Target, Auracyanin-A: MPVRKAPLALAASVIAGMTAGAVAAHSLEVEGEEYAFKPARIEVEAGETVEITFENTGALSHNLEIPRLDVATETIQSGKTATLTVTPDEPGSYEIKCSVPGHAPAGMTGKLVVAE

Starting antibody Fv, with each chain numbered sequentially: VH: QVQLQQSDAELVKPGASVKISCKASGYNFSNHRMHWVKQKPEQGLEWIGYILLNDGNTKYNEKFKGKATLTADKSSSTAYMQLNSLTSEDSAVYFCKMGYPGYWGQGTTLTVSS VL: DIVMTQSQKFMSTSLGNRVSVTCKASQNIENGLAWFQQKPGQSPKTLIYSASKRHSGVPDRFTGSGSGTDFTLTINNVQSEDLAEYFCQQDYSDVRTFGGGTKLEIK

Folding the sequences together gives this model.
Amino acid sequence: MPVRKAPLALAASVIAGMTAGAVAAHSLEVEGEEYAFKPARIEVEAGETVEITFENTGALSHNLEIPRLDVATETIQSGKTATLTVTPDEPGSYEIKCSVPGHAPAGMTGKLVVAE
Amino acid sequence: QVQLQQSDAELVKPGASVKISCKASGYNFSNHRMHWVKQKPEQGLEWIGYILLNDGNTKYNEKFKGKATLTADKSSSTAYMQLNSLTSEDSAVYFCKMGYPGYWGQGTTLTVSS
Amino acid sequence: DIVMTQSQKFMSTSLGNRVSVTCKASQNIENGLAWFQQKPGQSPKTLIYSASKRHSGVPDRFTGSGSGTDFTLTINNVQSEDLAEYFCQQDYSDVRTFGGGTKLEIK
């Protein structure tokens, strides 16, 4: 079944009073299981605020990290969600991984592609 | 506007401890790592470690294990660095910074003097 | 720990010239390198990340190049405001390390 939105994370990301003229948020949902992200490839535009709702649909603990943007969710248990919000300013391809030991080598990786 | 506001300069005696704060505003920092950097006068930069504001996970430069303790209060978006057992070698300017985007705090000067 | 070496402690140049600041890593760090500028009395400012990508708002005259172990920050058409110290840092490892810095003088 399709991914569910995490309204909690969306509400927490809205700091409208501080960003007059801000670009609208881009909300995405990503599932994690042993050993993959679904989807494994996410496309956004430079300067776009991205809110990722990560749901652990596997049996083991997982997180979602984007090392080159120096951001990560906490590690969450099966069936839980976490939110990651970031505004990547520079075009490029950024690795996504699970930072739980062994999971990225087992294939739990993806890409955030930031277009111009 | 993103700001990293650090606590005021400190003058302390050898053997004391100090806790330096770094309050982040203008951005949602919960998923971001906050880094700490030491700079002595006329010298280079030394990376101390980072903390993930969200869950308090830390990583330390081995040189600073036992010297520095990093903590965070995510509800106030504030990171802290405690420096223990101070000596004159700890006299420096200490910066907090985000790893991405690369914003820096204004620095906190620590002077350890008899 | 990954040792970052900036062999040039001081460099001197004239307005309008090109200058290159070098940085060498003790092991392969791919493109996991950033360059910072610190003007006298100021906090550092990020110039370059991922070895070659300019941070937002950084003038085009600053370019980063290299990968693996050898990296270069090139400043073209040096301006008076470029009087600063320049540091490299690797972010390939969770344990970050800085180069020793290079002070740029402008005659």

Every structure and binding outcome here comes from prediction, not measurement.

Q: Heavy L52 grazes target A72 and T73, while light G32 and K53 graze target R68 and P91, respectively. Is heavy L52V + light G32A + light K53R good or bad for binding?

A: Bad, by prediction, so the starting design remains the reference. Heavy V52 and light A32 make no steady contact. Light R53 lies against target R68, where the like charges probably repel.

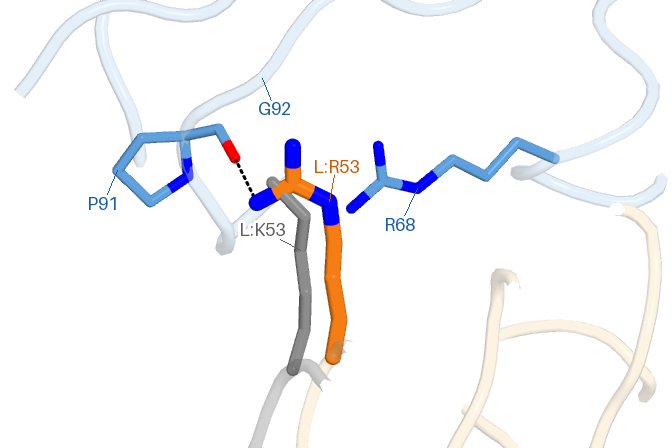
Light K53R near target R68, P91 and G92, with the old side chain gray, the new one orange and the target blue. Only one of the repeated predictions is pictured each time, with dashes for its possible hydrogen bonds; the text counts only contacts that most of the models share.

Q: Heavy L52 skims the target, heavy L53 has no steady contact, and heavy N54 hydrogen-bonds to target E74. Does heavy L52V + L53P + N54S compromise binding?

A: It doesn't; predicted binding strengthens, and this becomes the reference. Heavy S54 rests against target E74, heavy V52 brushes target A72, and heavy P53 stays clear. Light K53 also gains contact with target E90. Proline and smaller neighbors may reshape the loop, but no single substitution can take the credit.

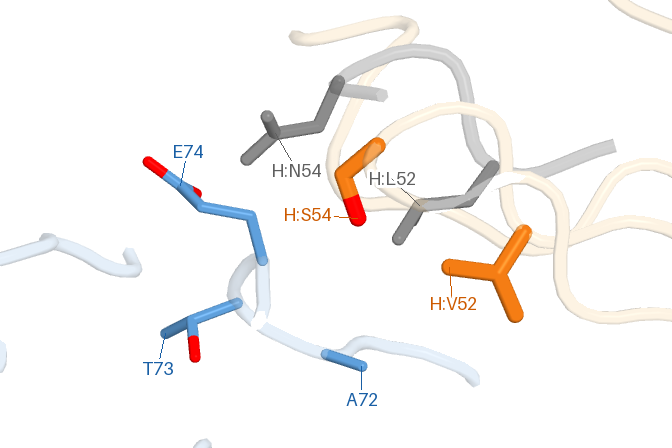
Heavy N54S and L52V beside target A72, T73 and E74.

Q: The backbone of heavy G99 hydrogen-bonds to target D70, while light D91 and Y92 just reach target R68. Is heavy G99E + light D91T + light Y92K better, worse or a tie?

A: Far worse in the prediction, and the reference stands. No reliable complex emerges, though a glutamate beside target D70 could plausibly cause crowding and repulsion.

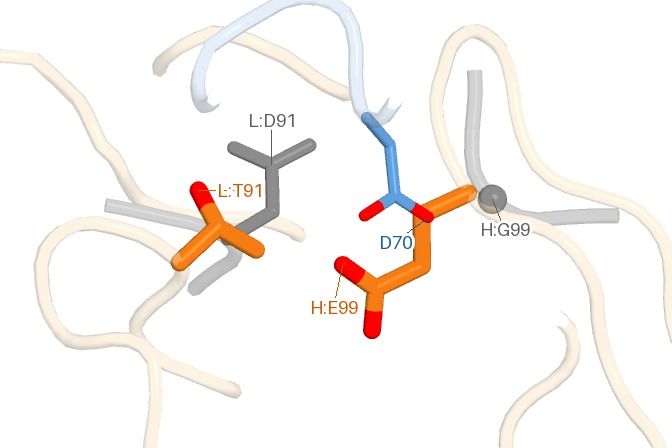
Heavy G99E and light D91T with target D70.

Q: Light Y49 hydrogen-bonds to target D89, light S50 rests on target E90, and light D91 grazes target R68. Does light Y49T + S50L + D91W make this binder stickier?

A: No, it is predicted to be far less sticky. Light T49 only brushes target E90, light L50 meets target Y94, and light W91 still just grazes target R68. Losing the light Y49 bond, along with heavy G99's bond to target D70, probably contributes.

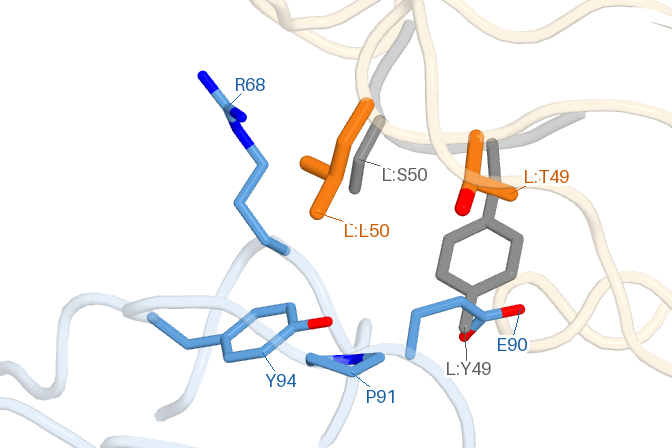
Light S50L and Y49T near target R68, E90, P91 and Y94, with the old binder overlaid on the new pose.

Q: Light G32 and D91 skim target R68, and light K53 forms a salt bridge with target E90. Is light G32A + K53R + D91T good or bad for binding?

A: Good, says the prediction, and all three carry forward. Light A32 packs against target R68, which light T91 only grazes. Light R53 keeps the salt bridge and adds a hydrogen bond to target D89's backbone. The same arginine sits beside a positive charge in the first trial, so its value seems to depend on the surrounding substitutions.

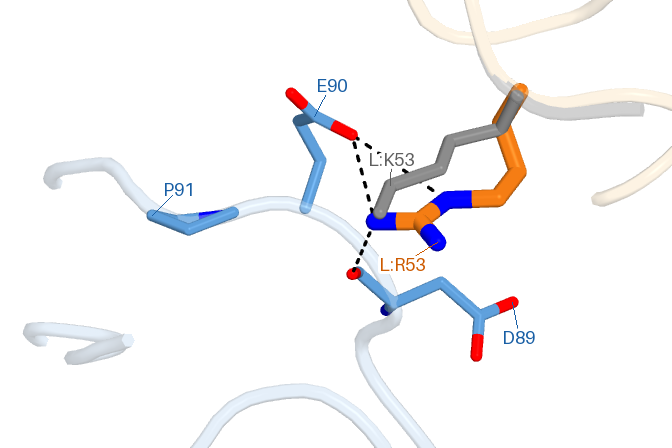
Light K53R beside target D89, E90 and P91.

Q: Heavy Y100 leans on target L69, light N31 hydrogen-bonds to target R68, and light D94 pairs with target K97. Does heavy Y100M + light N31V + light D94Y compromise binding?

A: Yes, predicted binding suffers badly. The variant cannot be placed with confidence, so its contacts offer no explanation. It gives up an aromatic ring, a polar amide and a charge, any of which might matter.

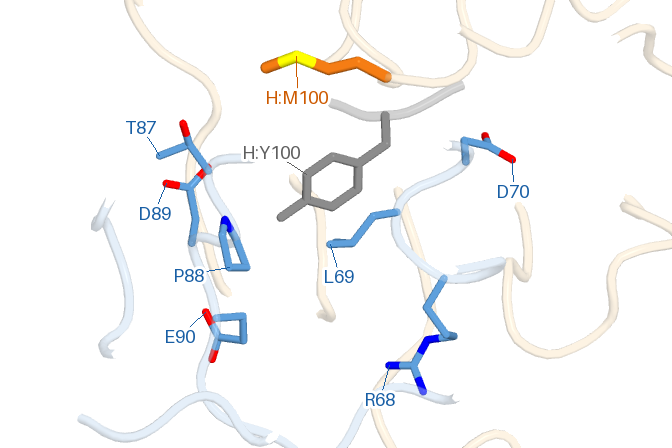
Heavy Y100M, overlaid on the earlier pose, near target R68, L69, D70 and D89.

Q: Heavy N31 bonds to target A72's backbone and touches target L84, heavy D55 contacts target E74 and T75, and light S52 grazes target E90. Which tag fits heavy N31I + heavy D55R + light S52H: better, worse or tie?

A: Worse, by a large predicted margin. Heavy R55 keeps the old contacts, and light H52 gains a hydrogen bond to target E90. Heavy I31 packs against target V71 and L84 but loses the side-chain bond to target A72. That may matter, though the contacts hardly explain so large a drop.

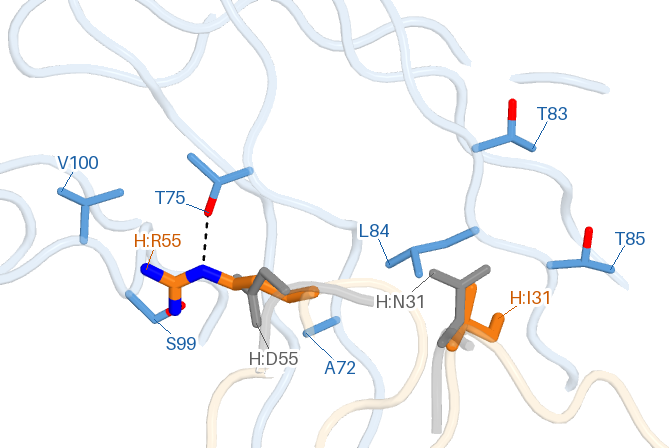
Heavy N31I and D55R near target A72, T75, L84 and S99.

Q: Heavy Y100 touches target L69, light Y49 bonds to target D89, and light R53 grips target D89 and E90. Does heavy Y100V + light Y49N + light R53Y make the binder stickier?

A: No, much less sticky in the model. Heavy V100 still reaches target L69, light N49 skims target E90, and light Y53 lies on target E90 and P91. Packing apparently cannot replace the lost bonds to target D89 and the salt bridge.

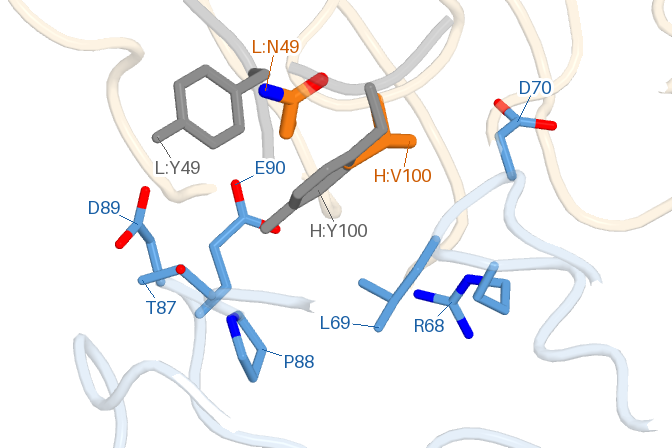
Heavy Y100V and light Y49N near target L69, D70, D89 and E90.

Q: Heavy S30 has no steady contact, heavy N31 bonds to target A72, and light D94 forms a salt bridge with target K97. Is heavy S30I + heavy N31F + light D94T good or bad for binding?

A: Very bad, as computed, with no dependable binding arrangement. Phenylalanine may fit poorly where asparagine meets the target backbone, but this trial cannot separate the three substitutions.

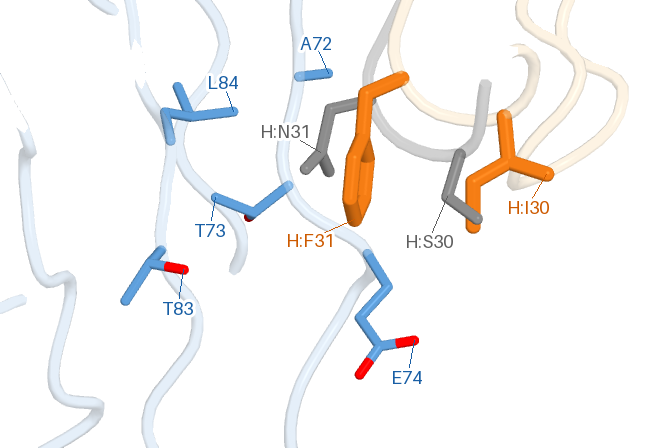
Heavy N31F and S30I near target A72, T73, T83 and L84.

Q: Heavy D55 sits against target E74 and hydrogen-bonds to target T75. Does heavy D55N compromise binding?

A: No, it strengthens predicted binding and becomes the reference. Heavy N55 bonds to target T73's backbone, while heavy S54 gains a bond to target A72's backbone and heavy N57 gains one to target S99. A neutral amide of similar size probably relieves repulsion from target E74 and lets the loop settle.

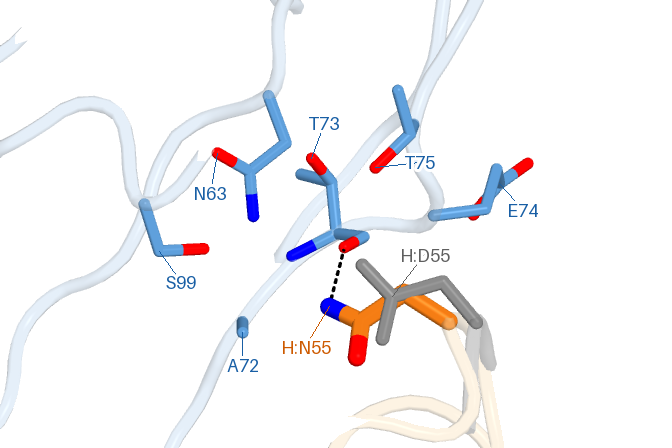
Heavy D55N among target A72, T73, E74, T75 and S99.

Q: Heavy N55 bonds to target T73, heavy Y100 contacts target L69 and D89, and light S50 rests on target E90. Is heavy N55T + heavy Y100R + light S50N better, worse or a tie?

A: Far worse, by prediction. Heavy T55 touches target E74, light N50 stays on target E90, and heavy R100 keeps target L69 while bonding to target R68's backbone. The old residues' bonds to the backbone of target T73 and D89 disappear, a likely part of the cost.

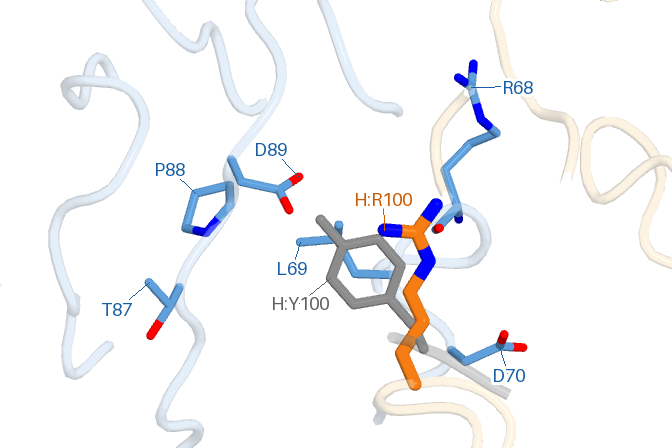
Heavy Y100R near target R68, L69 and D89.

Q: Heavy S30 grazes target A72, heavy H32 presses on target V71, and light R53 holds target D89 and E90. Does heavy S30A + heavy H32Q + light R53K make the binder stickier?

A: No, it is predicted to be about equally sticky, so the reference stays. Heavy A30 makes no steady contact, and heavy Q32 shifts to target D70. Light K53 preserves the salt bridge to target E90, which may explain the tolerance.

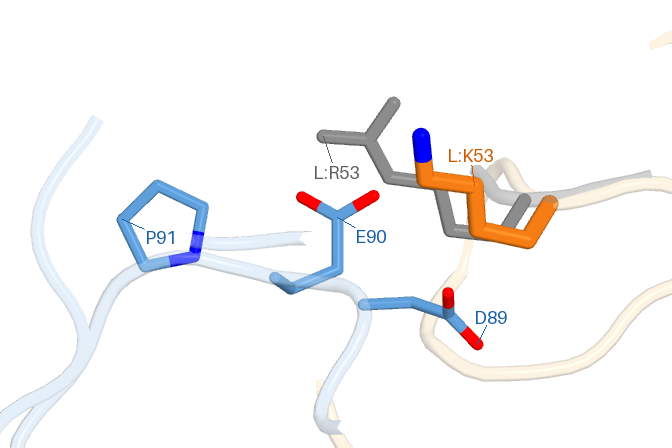
Light R53K beside target D89, E90 and P91.

Q: Target D70 takes a hydrogen bond from heavy H35 and a salt bridge from light R96, while target E90 pairs with light R53. Is heavy H35R + light R53M + light R96H good or bad for binding?

A: Bad, with a steep predicted drop and no trustworthy complex. Removing two salt-bridging arginines probably hurts, and the longer arginine at heavy 35 may not fit.

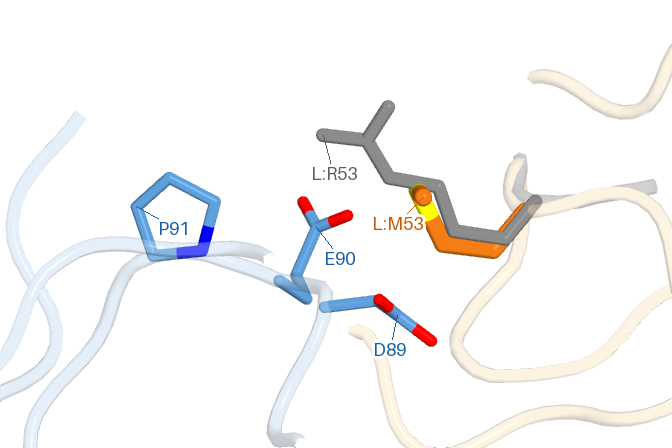
Light R53M beside target D89, E90 and P91.

Q: Heavy N55 hydrogen-bonds to target T73's backbone. Does heavy N55W compromise binding?

A: Yes, predicted binding weakens. Heavy W55 spreads over target E74, T75 and S99, but the bond to target T73 vanishes, as do bonds made by heavy N31, S54 and N57. Bulk seems to disrupt a polar network worth more than the added packing.

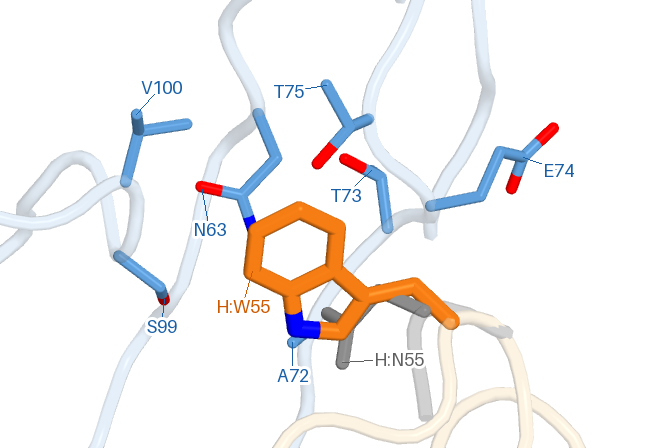
Heavy N55W among target T73, E74, T75 and S99.

Q: Heavy G99's backbone bonds to target D70, light Y49 bonds to target D89, and light S52 brushes target E90. Is heavy G99E + light Y49L + light S52G better, worse or a tie?

A: Far worse in the prediction, with no convincing placement. Both variants carrying heavy G99E end this way, suggesting that an acid is unwelcome beside target D70, though losing light Y49's hydroxyl may also count.

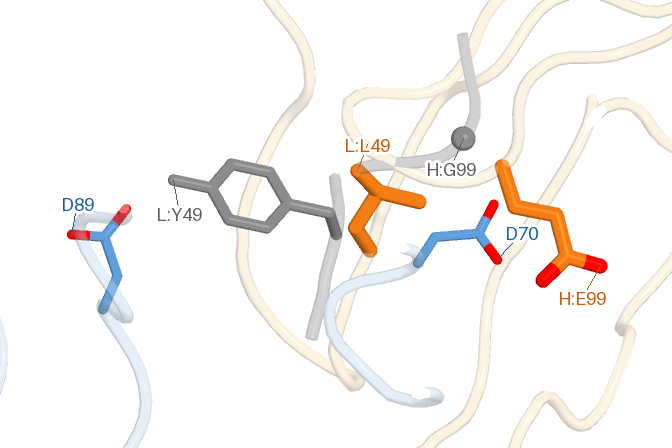
Heavy G99E and light Y49L with target D70 and D89.

The best design carries heavy L52V + L53P + N54S + D55N and light G32A + K53R + D91T. It has a confidently modelled interface and is predicted to bind far better than the start.

Its sequence: VH: QVQLQQSDAELVKPGASVKISCKASGYNFSNHRMHWVKQKPEQGLEWIGYIVPSNGNTKYNEKFKGKATLTADKSSSTAYMQLNSLTSEDSAVYFCKMGYPGYWGQGTTLTVSS VL: DIVMTQSQKFMSTSLGNRVSVTCKASQNIENALAWFQQKPGQSPKTLIYSASRRHSGVPDRFTGSGSGTDFTLTINNVQSEDLAEYFCQQTYSDVRTFGGGTKLEIK

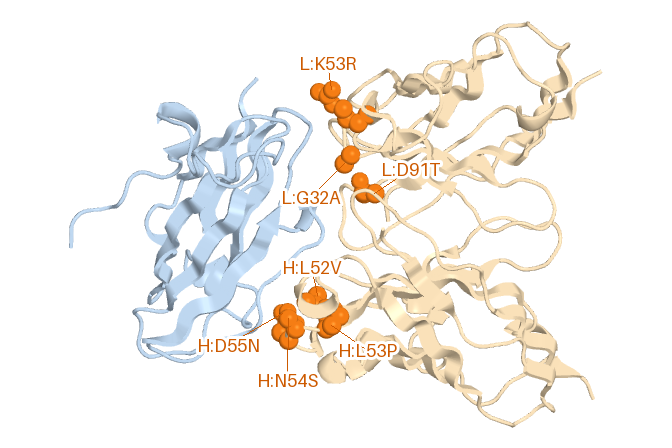
The final complex, with the target pale blue, the binder pale orange and the changed side chains as orange spheres.

For this target, the predictions favor positive charges and hydrogen-bond donors facing its acids. Heavy R33, heavy H35 and light R96 surround target D70, joined by the backbone of heavy G99. Light Y49 and an arginine or lysine at light 53 serve target D89 and E90. Target R68 suits acidic, polar and small neighbors, here light E30, N31 and A32.

Along target A72 to E74, the predictions prefer compact, neutral side chains that bond to the backbone: heavy N31, S54 and especially N55, the only position tested alone. Heavy Y100 adds a ring against target L69 and a bond to target D89's backbone.

The predictions disfavor aspartate or tryptophan at heavy 55. Less certainly, since these substitutions come in groups, they argue against glutamate at heavy 99, hydrophobic residues at heavy 31, replacing heavy Y100 or light Y49, and giving up the salt bridges to target D70 and E90.